A surface rich in carboxylates and hydroxyl groups is well solvated, so a protein that covers it must replace the hydrogen bonds to water and accommodate the negative charge. This is the problem posed by the site considered here on flavodoxin IsiB from core chlorophytes, where a serine- and threonine-rich loop lies beside acidic helices. The binder is a 113-residue nanobody (VHH). All structures and effects on binding are computed, and none has been tested experimentally.

Target sequence: MSFYQHGLFYSTSTGKTEEVADLIQEKIGSAAPQDIADVDVSSLASYDGLIVGAPTWNTGADSERSGTSWDDVLGNIAGLDLKGKPVAVFGLGDSIGYGEYFCDAMEELYSSFKASGAKMVGHWPADGYQHEDSKALLGDGSFCGLPLDQDNEDDKTEERIEGWVAQLKNEGF

Starting nanobody sequence: DVQLQASGGGSVQAGGSLRLSCVASQNIFSKGSMGWYRQVPGSQRERVALISDRYIRYAGSVEGRFTISRDNAKNSIYLQMNNLKPEDSAVYYCRAKYGGSYWGQGTQVTVSS

Modelled complex:
């Protein structure tokens, strides 16, 4: 039941993603959450599985990057051999204030870990969110990971995490 | 840039108490968070406690013994450390997350058995 050998990594600019990571750890029983800025990225390969999360980074303008500490390490992650390792992503977004860019940074995580050979798990239905558009939507219309809206729907976060954790267990995370 | 100054470290016998202080150069809690970390030589820094205007969290190893608090008027946070153990000996750092990550200088805590 406990996922003690599973790593949980996040980037945060103001602390909101860090708080969500703590709640995810409480629900799944993973290793203690770590800020990716504080970590030797090669250590990610030593875990049985990974949960990785990005903050709201919602520039719709000229930015091509998440604007988080992940930006400095995603290239190194793509060079890791994570073949077959289960990886689940989560991301924060503002579905009302930045509804056209909802959880866009989560897509960058998804794509980078997928490129490393990881087995991406934890896709989440798009129904129940107020977004207008998102790069994190897959071709089948689901999100590539768990979207969380701490700005507008923080009362739903615990329920969403509980459902997501149950799904991860069923997916063989 | 955010400047952080930590103080209050020292030496104490096991079972004793210390209180750490950290003063920020500006108001962090309007949109950010602060916390305490500690480091033993040869190890990574570990988070001890986190505080924001909506959230407080402790490492399991210190829960029930340590209390983080804040004084917004002084741009400060505190860490009250009770029932100290030798394994709490470390350099303690405060950190602010405020559109980036900022660290204070460390303050040594030494707990003798």
């Amino acid at each position: 039941m406990s996922f003690y050998q599973h790593g949980l990594f996040y980037s945060t600019s103001t602390g909101k993603t860090e708080e969500v990571a703590d709640l995810i750890q409480e629900k799944i029983g993973s290793a203690a959450p770590q800020d990716i800025a504080d970590v030797d990225v090669s250590s990610l390969a030593s875990y049985d599985g990974l949960i990785v999360g990005a903050p709201t980074w919602n520039t719709g303008a000229d930015s091509e990057r998440s604007g988080t500490s992940w930006d400095d390490v995603l290239g190194n992650i793509a060079g890791l051999d994570l073949k077959g390792k289960p990886v689940a992503v989560f991301g924060l977004g503002d579905s009302i204030g930045y509804g056209e860019y909802f959880c866009d940074a989560m897509e960058e995580l998804y794509s980078s870990f997928k490129a490393s050979g990881a087995k991406m798990v934890g896709h989440w239905p798009a129904d129940g969110y107020q977004h207008e558009d998102s790069k994190a939507l897959l071709g089948d219309g689901s999100f590539c990971g768990l979207p969380l809206d701490q700005d507008n729907e923080d009362d739903k976060t615990e329920e969403r995490i509980e459902g997501w954790v149950a799904q991860l267990k069923n997916e063989g995370f | 840039d955010v400047q952080l100054q930590a103080s209050g470290g020292g030496s104490v016998q096991a079972g004793g108490s210390l209180r750490l202080s950290c003063v920020a150069s500006q108001n962090i809690f309007s949109k950010g968070s602060m916390g305490w970390y500690r480091q033993v030589p040869g190890s990574q820094r570990e988070r001890v406690a986190l505080i924001s205007d909506r959230y407080i969290r402790y490492a399991g190893s210190v829960e029930g013994r340590f209390t983080i608090s804040r004084d917004n008027a002084k741009n400060s946070i505190y860490l009250q450390m009770n029932n100290l153990k030798p394994e709490d000996s470390a350099v303690y750092y405060c950190r602010a997350k405020y559109g980036g990550s900022y660290w204070g200088q460390g303050t040594q805590v030494t707990v003798s058995s």

Residues are numbered sequentially along each chain, without an antibody numbering scheme. In the starting model, the nanobody's CDR1 and CDR3 loops form hydrogen bonds with the backbone of target Ser13 and Thr14, while CDR2 lies against the helix bearing target Glu18, Glu19 and Asp22. Each trial makes one substitution in the current lead, the best design up to that point, and is judged against it.

If Arg57Ile is made in CDR2, predicted binding to the target falls sharply. The arginine rests against target Asp22 and forms a salt bridge with Glu26, whereas the isoleucine variant cannot be placed reliably on the target. A short hydrocarbon side chain is probably a poor replacement for a long cation beside these carboxylates. The starting design remains the current lead.

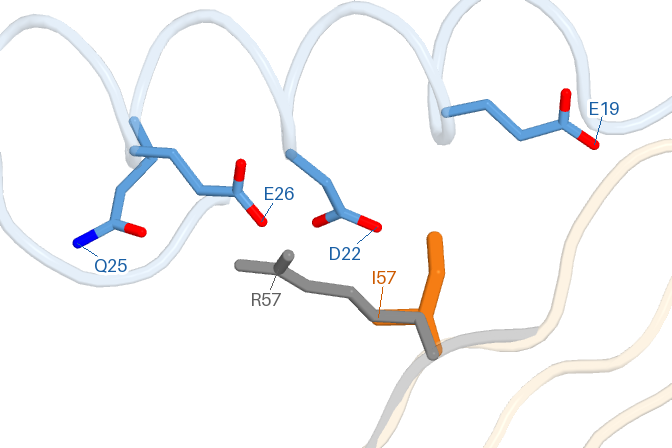
Arg57Ile is overlaid on the earlier design's pose, with the old side chain in gray, the new one in orange, and target Glu19, Asp22, Gln25 and Glu26 in blue. Only one of the repeated predictions is pictured each time, with dashes for its possible hydrogen bonds; some don't hold up in repeat predictions, and the text doesn't count them.

The Lys31Pro substitution in CDR1 seems to hurt predicted binding severely. The lysine only grazes target Thr14, so lost contact hardly explains why the variant has no dependable binding mode. Proline restricts the backbone and removes an amide hydrogen, which may distort the loop.

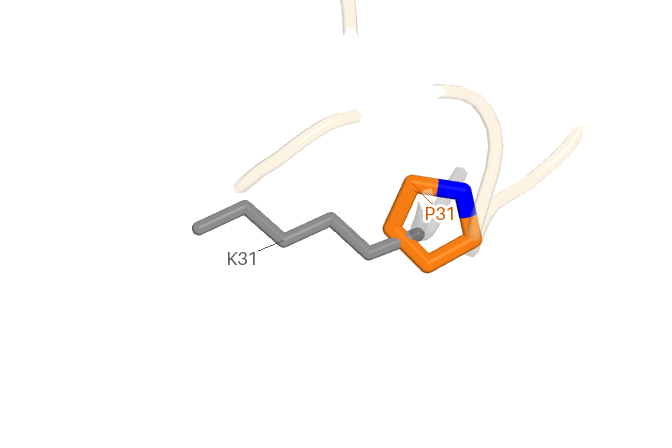
Lys31Pro is overlaid on the earlier design's pose, with no target residue near enough to be drawn.

When Lys97Tyr is applied in CDR3, binding is expected to strengthen greatly. The lysine lies against target Thr12 and Thr14 and forms salt bridges with Glu18 and Asp35. Tyrosine gives up both ion pairs, but stays against the threonines and forms a hydrogen bond with Asp35. Its broad, rigid ring may cover the loop better than a flexible chain, at a lower cost of desolvation. Tyr97 is carried forward.

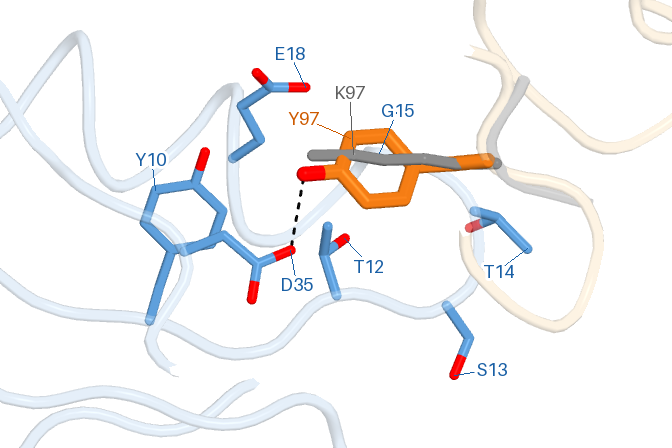
Lys97Tyr is shown with target Thr12, Thr14, Glu18, Asp35 and their neighbors.

If Ser33Leu is introduced into CDR1, binding is predicted to weaken markedly. Ser33 holds target Thr14 through a hydrogen bond between the backbones and another from its hydroxyl to the target main chain. Leucine touches target Gly15 but makes neither bond, suggesting that its bulk holds the two backbones apart.

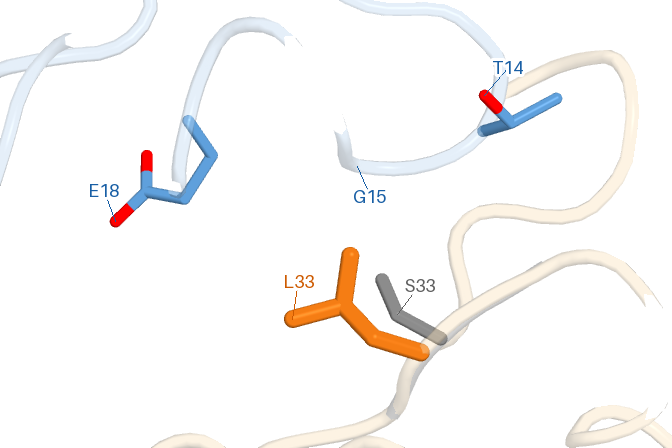
Ser33Leu is shown with target Thr14, Gly15 and Glu18.

Modeled binding after Ser33Thr is much weaker. Threonine retains a hydroxyl that could in principle bond to target Thr14 as serine does, yet the variant finds no well-defined position on the target. The added methyl group may not fit where the main chains approach so closely.

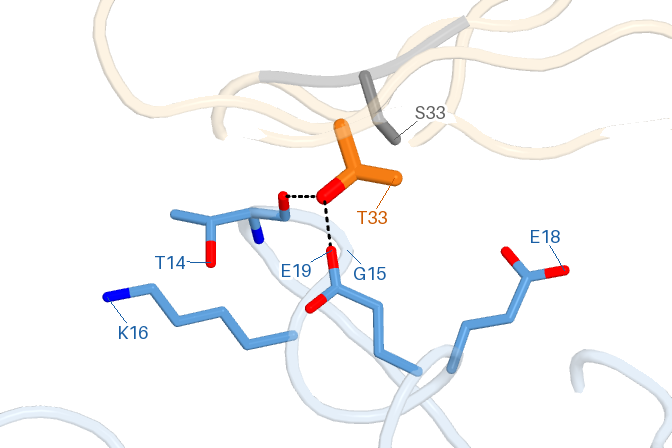
Ser33Thr is shown with target Thr14, Gly15, Lys16, Glu18 and Glu19.

If Arg54Tyr is made in CDR2, computed binding drops steeply. The arginine lies along target Lys16 and pairs with the carboxylate of Glu19, while tyrosine keeps no consistent contact with the target. Here the exchange of a cation for a ring appears to surrender a salt bridge with nothing in return.

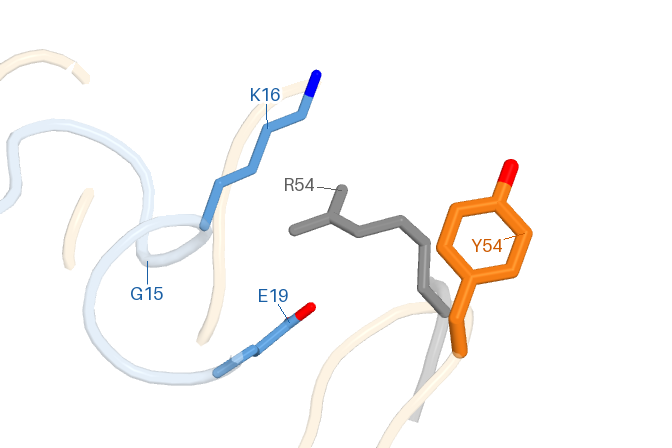
Arg54Tyr is shown with target Gly15, Lys16 and Glu19.

The Tyr97Glu substitution in CDR3 seems to do great harm to predicted binding. Tyrosine covers target Thr12 and Thr14 and bonds to Asp35, but glutamate yields no credible complex. It probably both loses the packing of the ring and is repelled by target Glu18 and Asp35.

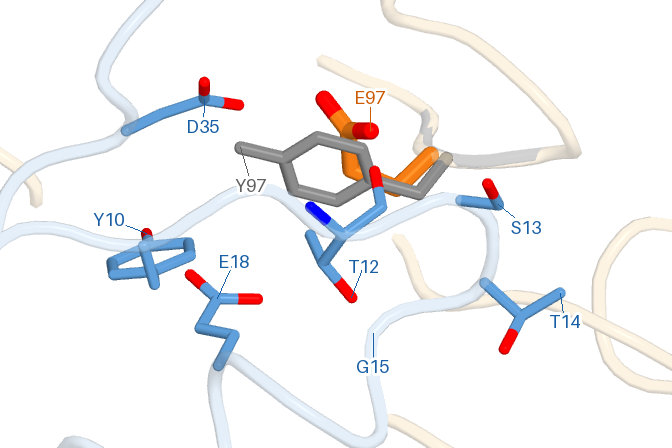
Tyr97Glu is overlaid on the earlier design's pose, with target residues including Thr12, Thr14, Glu18 and Asp35.

When Tyr98Lys is applied in CDR3, binding is expected to persist essentially unchanged. Either residue makes the same main-chain hydrogen bond with target Ser13, an interaction that needs no particular side chain, which may explain the tolerance. Binder Arg57 also gains contact with target Glu26, without evident benefit. The current lead keeps Tyr98.

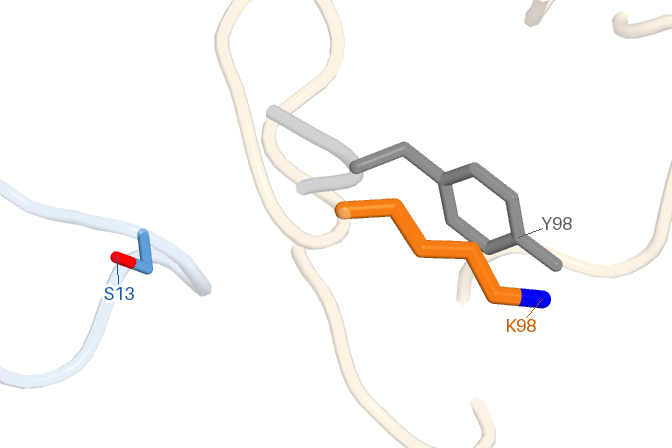
Tyr98Lys is shown with target Ser13.

If Ser52Asn is introduced into CDR2, binding is predicted to weaken greatly. Although Ser52 bonds to target Glu19 in the starting model, it has no persistent target contact in the current lead, so the contacts do not explain why the variant lacks a reliable placement. The larger amide may crowd the interface or disturb CDR2.

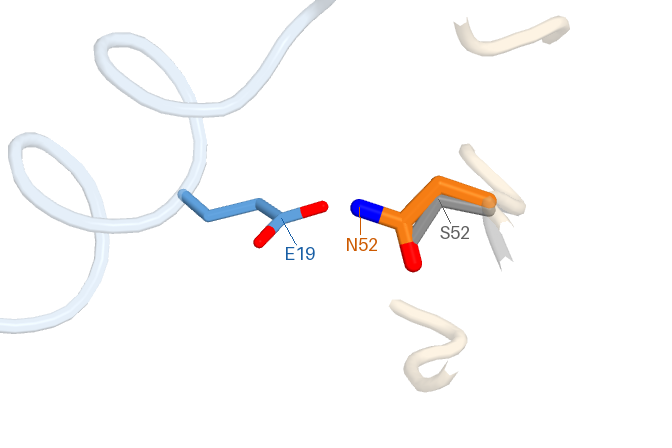
Ser52Asn is overlaid on the earlier design's pose beside target Glu19.

Computed binding after Ser33Tyr in CDR1 is far weaker. Serine's hydrogen bonds with target Thr14 give way to an uncertain arrangement of the two proteins. Leucine, threonine and tyrosine differ in chemistry but are all larger than serine, which points to a size limit at this position.

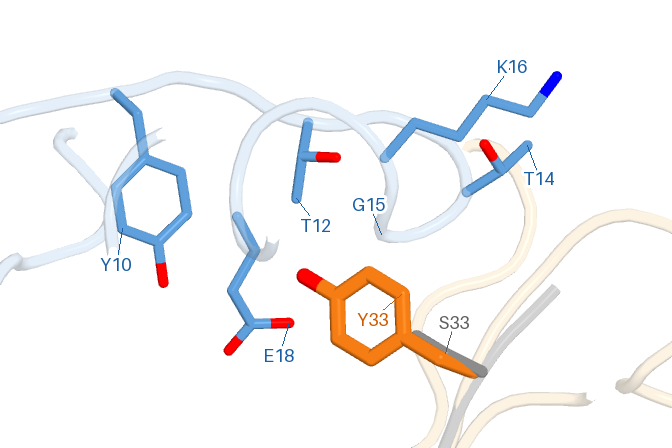
Ser33Tyr is overlaid on the earlier design's pose, with target residues including Thr14, Gly15, Lys16 and Glu18.

If Tyr55Glu is made in CDR2, predicted binding goes down sharply. The tyrosine sits against target Glu19 and forms a hydrogen bond with Asp22, while the glutamate variant does not dock convincingly. Repulsion between the new carboxylate and these acidic residues is the likely cause.

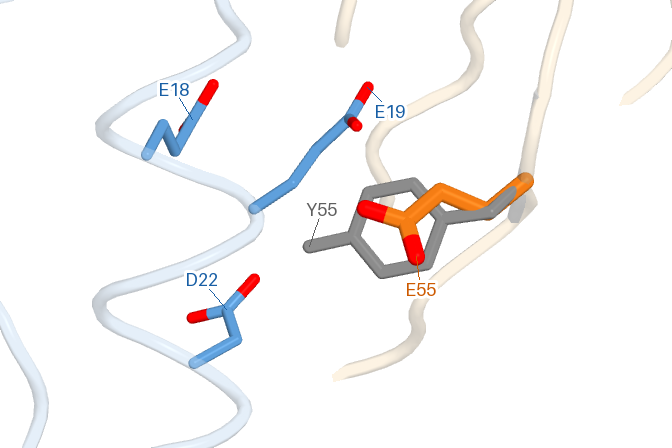
Tyr55Glu is overlaid on the earlier design's pose beside target Glu18, Glu19 and Asp22.

The Gly32His substitution in CDR1 seems to hurt modeled binding. Glycine only brushes target Thr14 and histidine makes fuller contact with it, so the contacts alone do not account for the loss. The loop may depend on a backbone conformation that glycine adopts more easily.

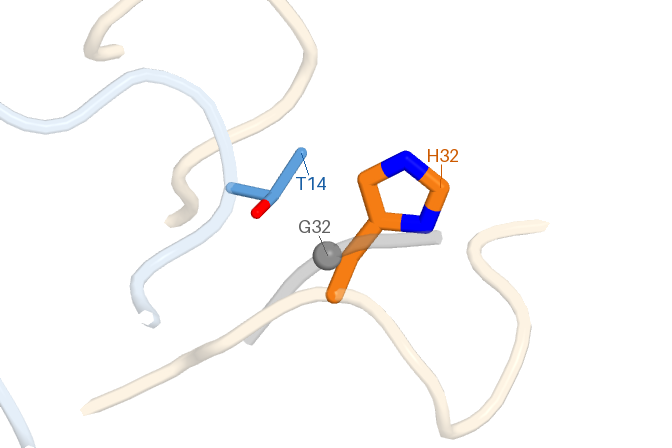
Gly32His is shown with target Thr14.

When Tyr97Asn is applied in CDR3, binding is expected to weaken severely. No trustworthy binding geometry emerges. Asparagine can donate hydrogen bonds, but it is probably too short to span target Thr12 and Thr14 and reach Asp35 as tyrosine does.

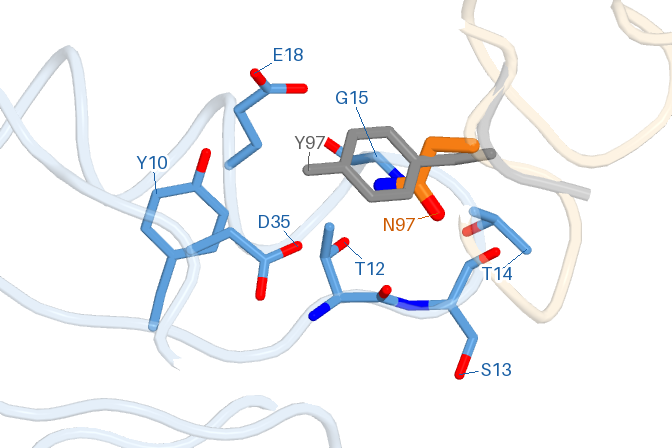
Tyr97Asn is overlaid on the earlier design's pose, with target residues including Thr12, Thr14 and Asp35.

If Tyr97Arg is introduced, binding is predicted to stay about the same. Arginine preserves the packing against target Thr12 and Thr14, extends it to Glu18, and replaces the tyrosine hydrogen bond with salt bridges to Glu18 and Asp35. The original lysine forms those same bridges yet fares far worse than tyrosine, so a long side chain ending in a flat group may matter more than charge. Tyr97 stays in the current lead.

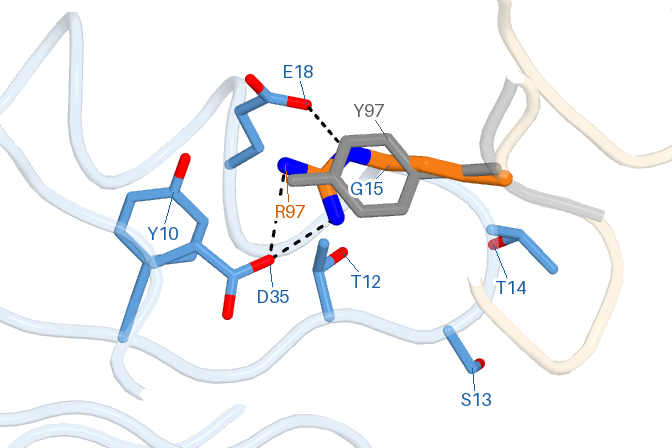
Tyr97Arg is shown with target Thr12, Thr14, Glu18, Asp35 and their neighbors.

Predicted binding after Tyr55Val in CDR2 is stronger. Valine remains against target Glu19 but loses the hydrogen bond to Asp22. Elsewhere, binder Arg95 gains packing against target Asp35 and binder Tyr97 against target Gly15, although binder Arg54 now lies near the like charge of target Lys16. A compact, neutral side chain may let the nanobody settle more closely without the repulsion expected of glutamate. Val55 is carried forward with Tyr97.

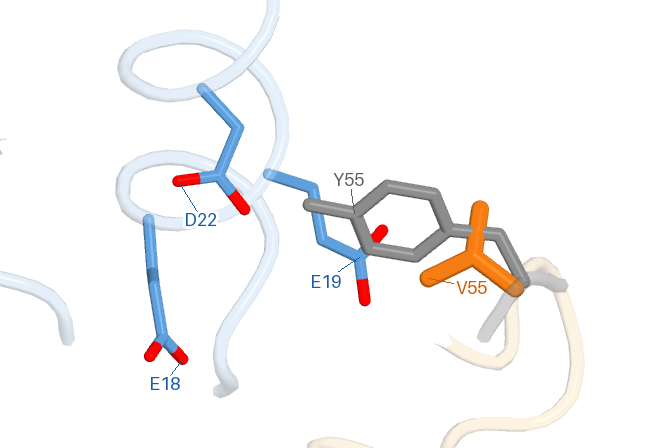
Tyr55Val is shown with target Glu18, Glu19 and Asp22.

If Tyr97Asn is made in this Val55 background, computed binding again falls steeply. The tyrosine now covers target Thr12, Thr14 and Gly15 while bonding to Asp35, and the asparagine variant has no settled orientation. Valine in CDR2 evidently cannot compensate for a short side chain here.

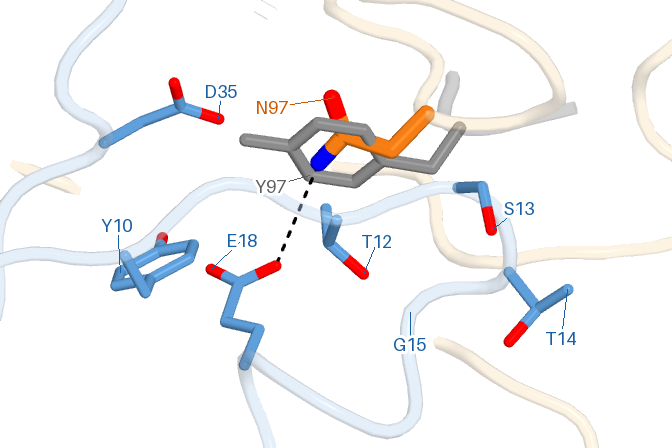
Tyr97Asn is shown with target Thr12, Thr14, Gly15, Asp35 and their neighbors.

The Tyr97Lys substitution, which restores the starting residue, seems to hurt predicted binding greatly. With the ring gone from the target loop and its hydroxyl from target Asp35, the model gives no reliable complex. Lysine does support a defined interface alongside Tyr55 in the starting design, so the benefit of Val55 may depend on the residue at position 97.

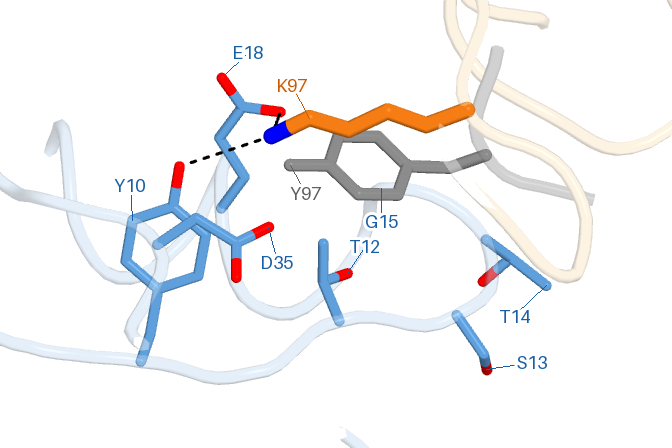
Tyr97Lys is shown with target Thr12, Thr14, Gly15, Glu18, Asp35 and their neighbors.

When Arg95Pro is applied in CDR3, binding is expected to weaken drastically. The arginine presses against target Asp35 and forms salt bridges with both Asp35 and Asp38, whereas the position of the proline variant is unresolved. Proline removes the charge and may also deform the base of CDR3, and this trial cannot separate the two effects.

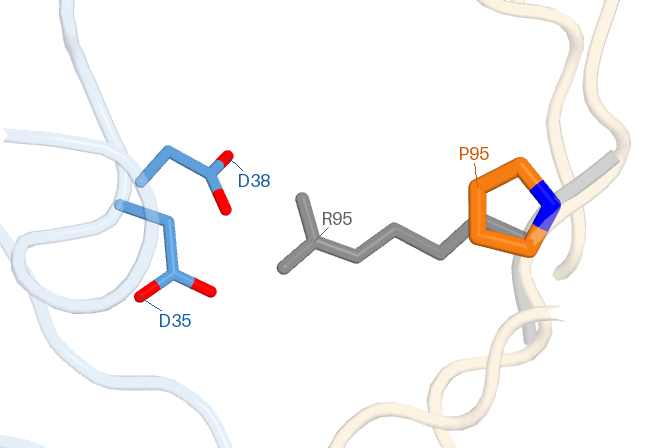
Arg95Pro is overlaid on the earlier design's pose beside target Asp35 and Asp38.

The best design overall carries Tyr55Val and Lys97Tyr. It is predicted to bind far better than the starting nanobody, and its interface is modeled with confidence.

Final nanobody sequence: DVQLQASGGGSVQAGGSLRLSCVASQNIFSKGSMGWYRQVPGSQRERVALISDRVIRYAGSVEGRFTISRDNAKNSIYLQMNNLKPEDSAVYYCRAYYGGSYWGQGTQVTVSS

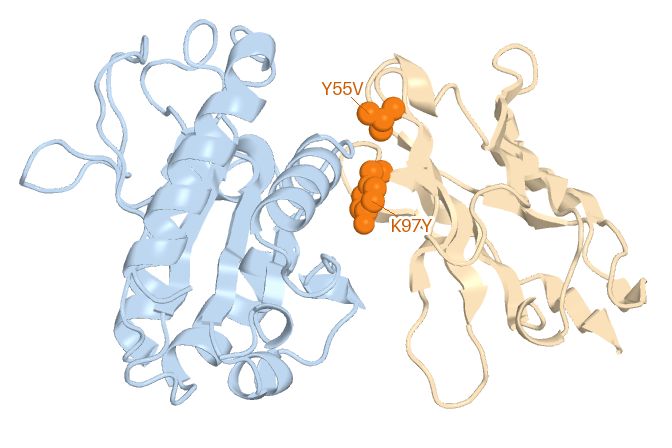
The whole final complex is shown with the target in pale blue, the binder in pale orange, and the side chains introduced by Tyr55Val and Lys97Tyr as orange spheres.

The predictions favor a binder that fits closely around the target loop from Thr12 to Gly15. Binder position 33 calls for serine, small enough to bond with the backbone of target Thr14, and glycine is preferred to histidine beside it at 32. The main chain of binder residues 98 to 100 bonds to target Ser13, and tyrosine and lysine serve about equally at 98. Position 97 is best filled by a long side chain with a planar, hydrogen-bond-donating end that covers the target threonines and reaches Asp35. Tyrosine does this, and arginine matches it in the Tyr55 background.

Around that loop, the models favor cations facing the target's acids: in the final design, binder Arg47 pairs with target Glu18 and Asp22, Arg54 with Glu19, Arg57 with Asp22, and Arg95 with Asp35 and Asp38. Against target Glu19, they prefer a small serine at binder position 52 and a compact, neutral valine at 55. Binder Leu50 also rests on target Glu18 and framework Gln44 bonds to target Gln34, although these two positions, like Arg47, are not varied. The changes to avoid are carboxylates at 55 or 97, asparagine or lysine at 97, added bulk at 32, 33 or 52, proline at 31 or 95, and loss of the arginines at 54, 57 and 95.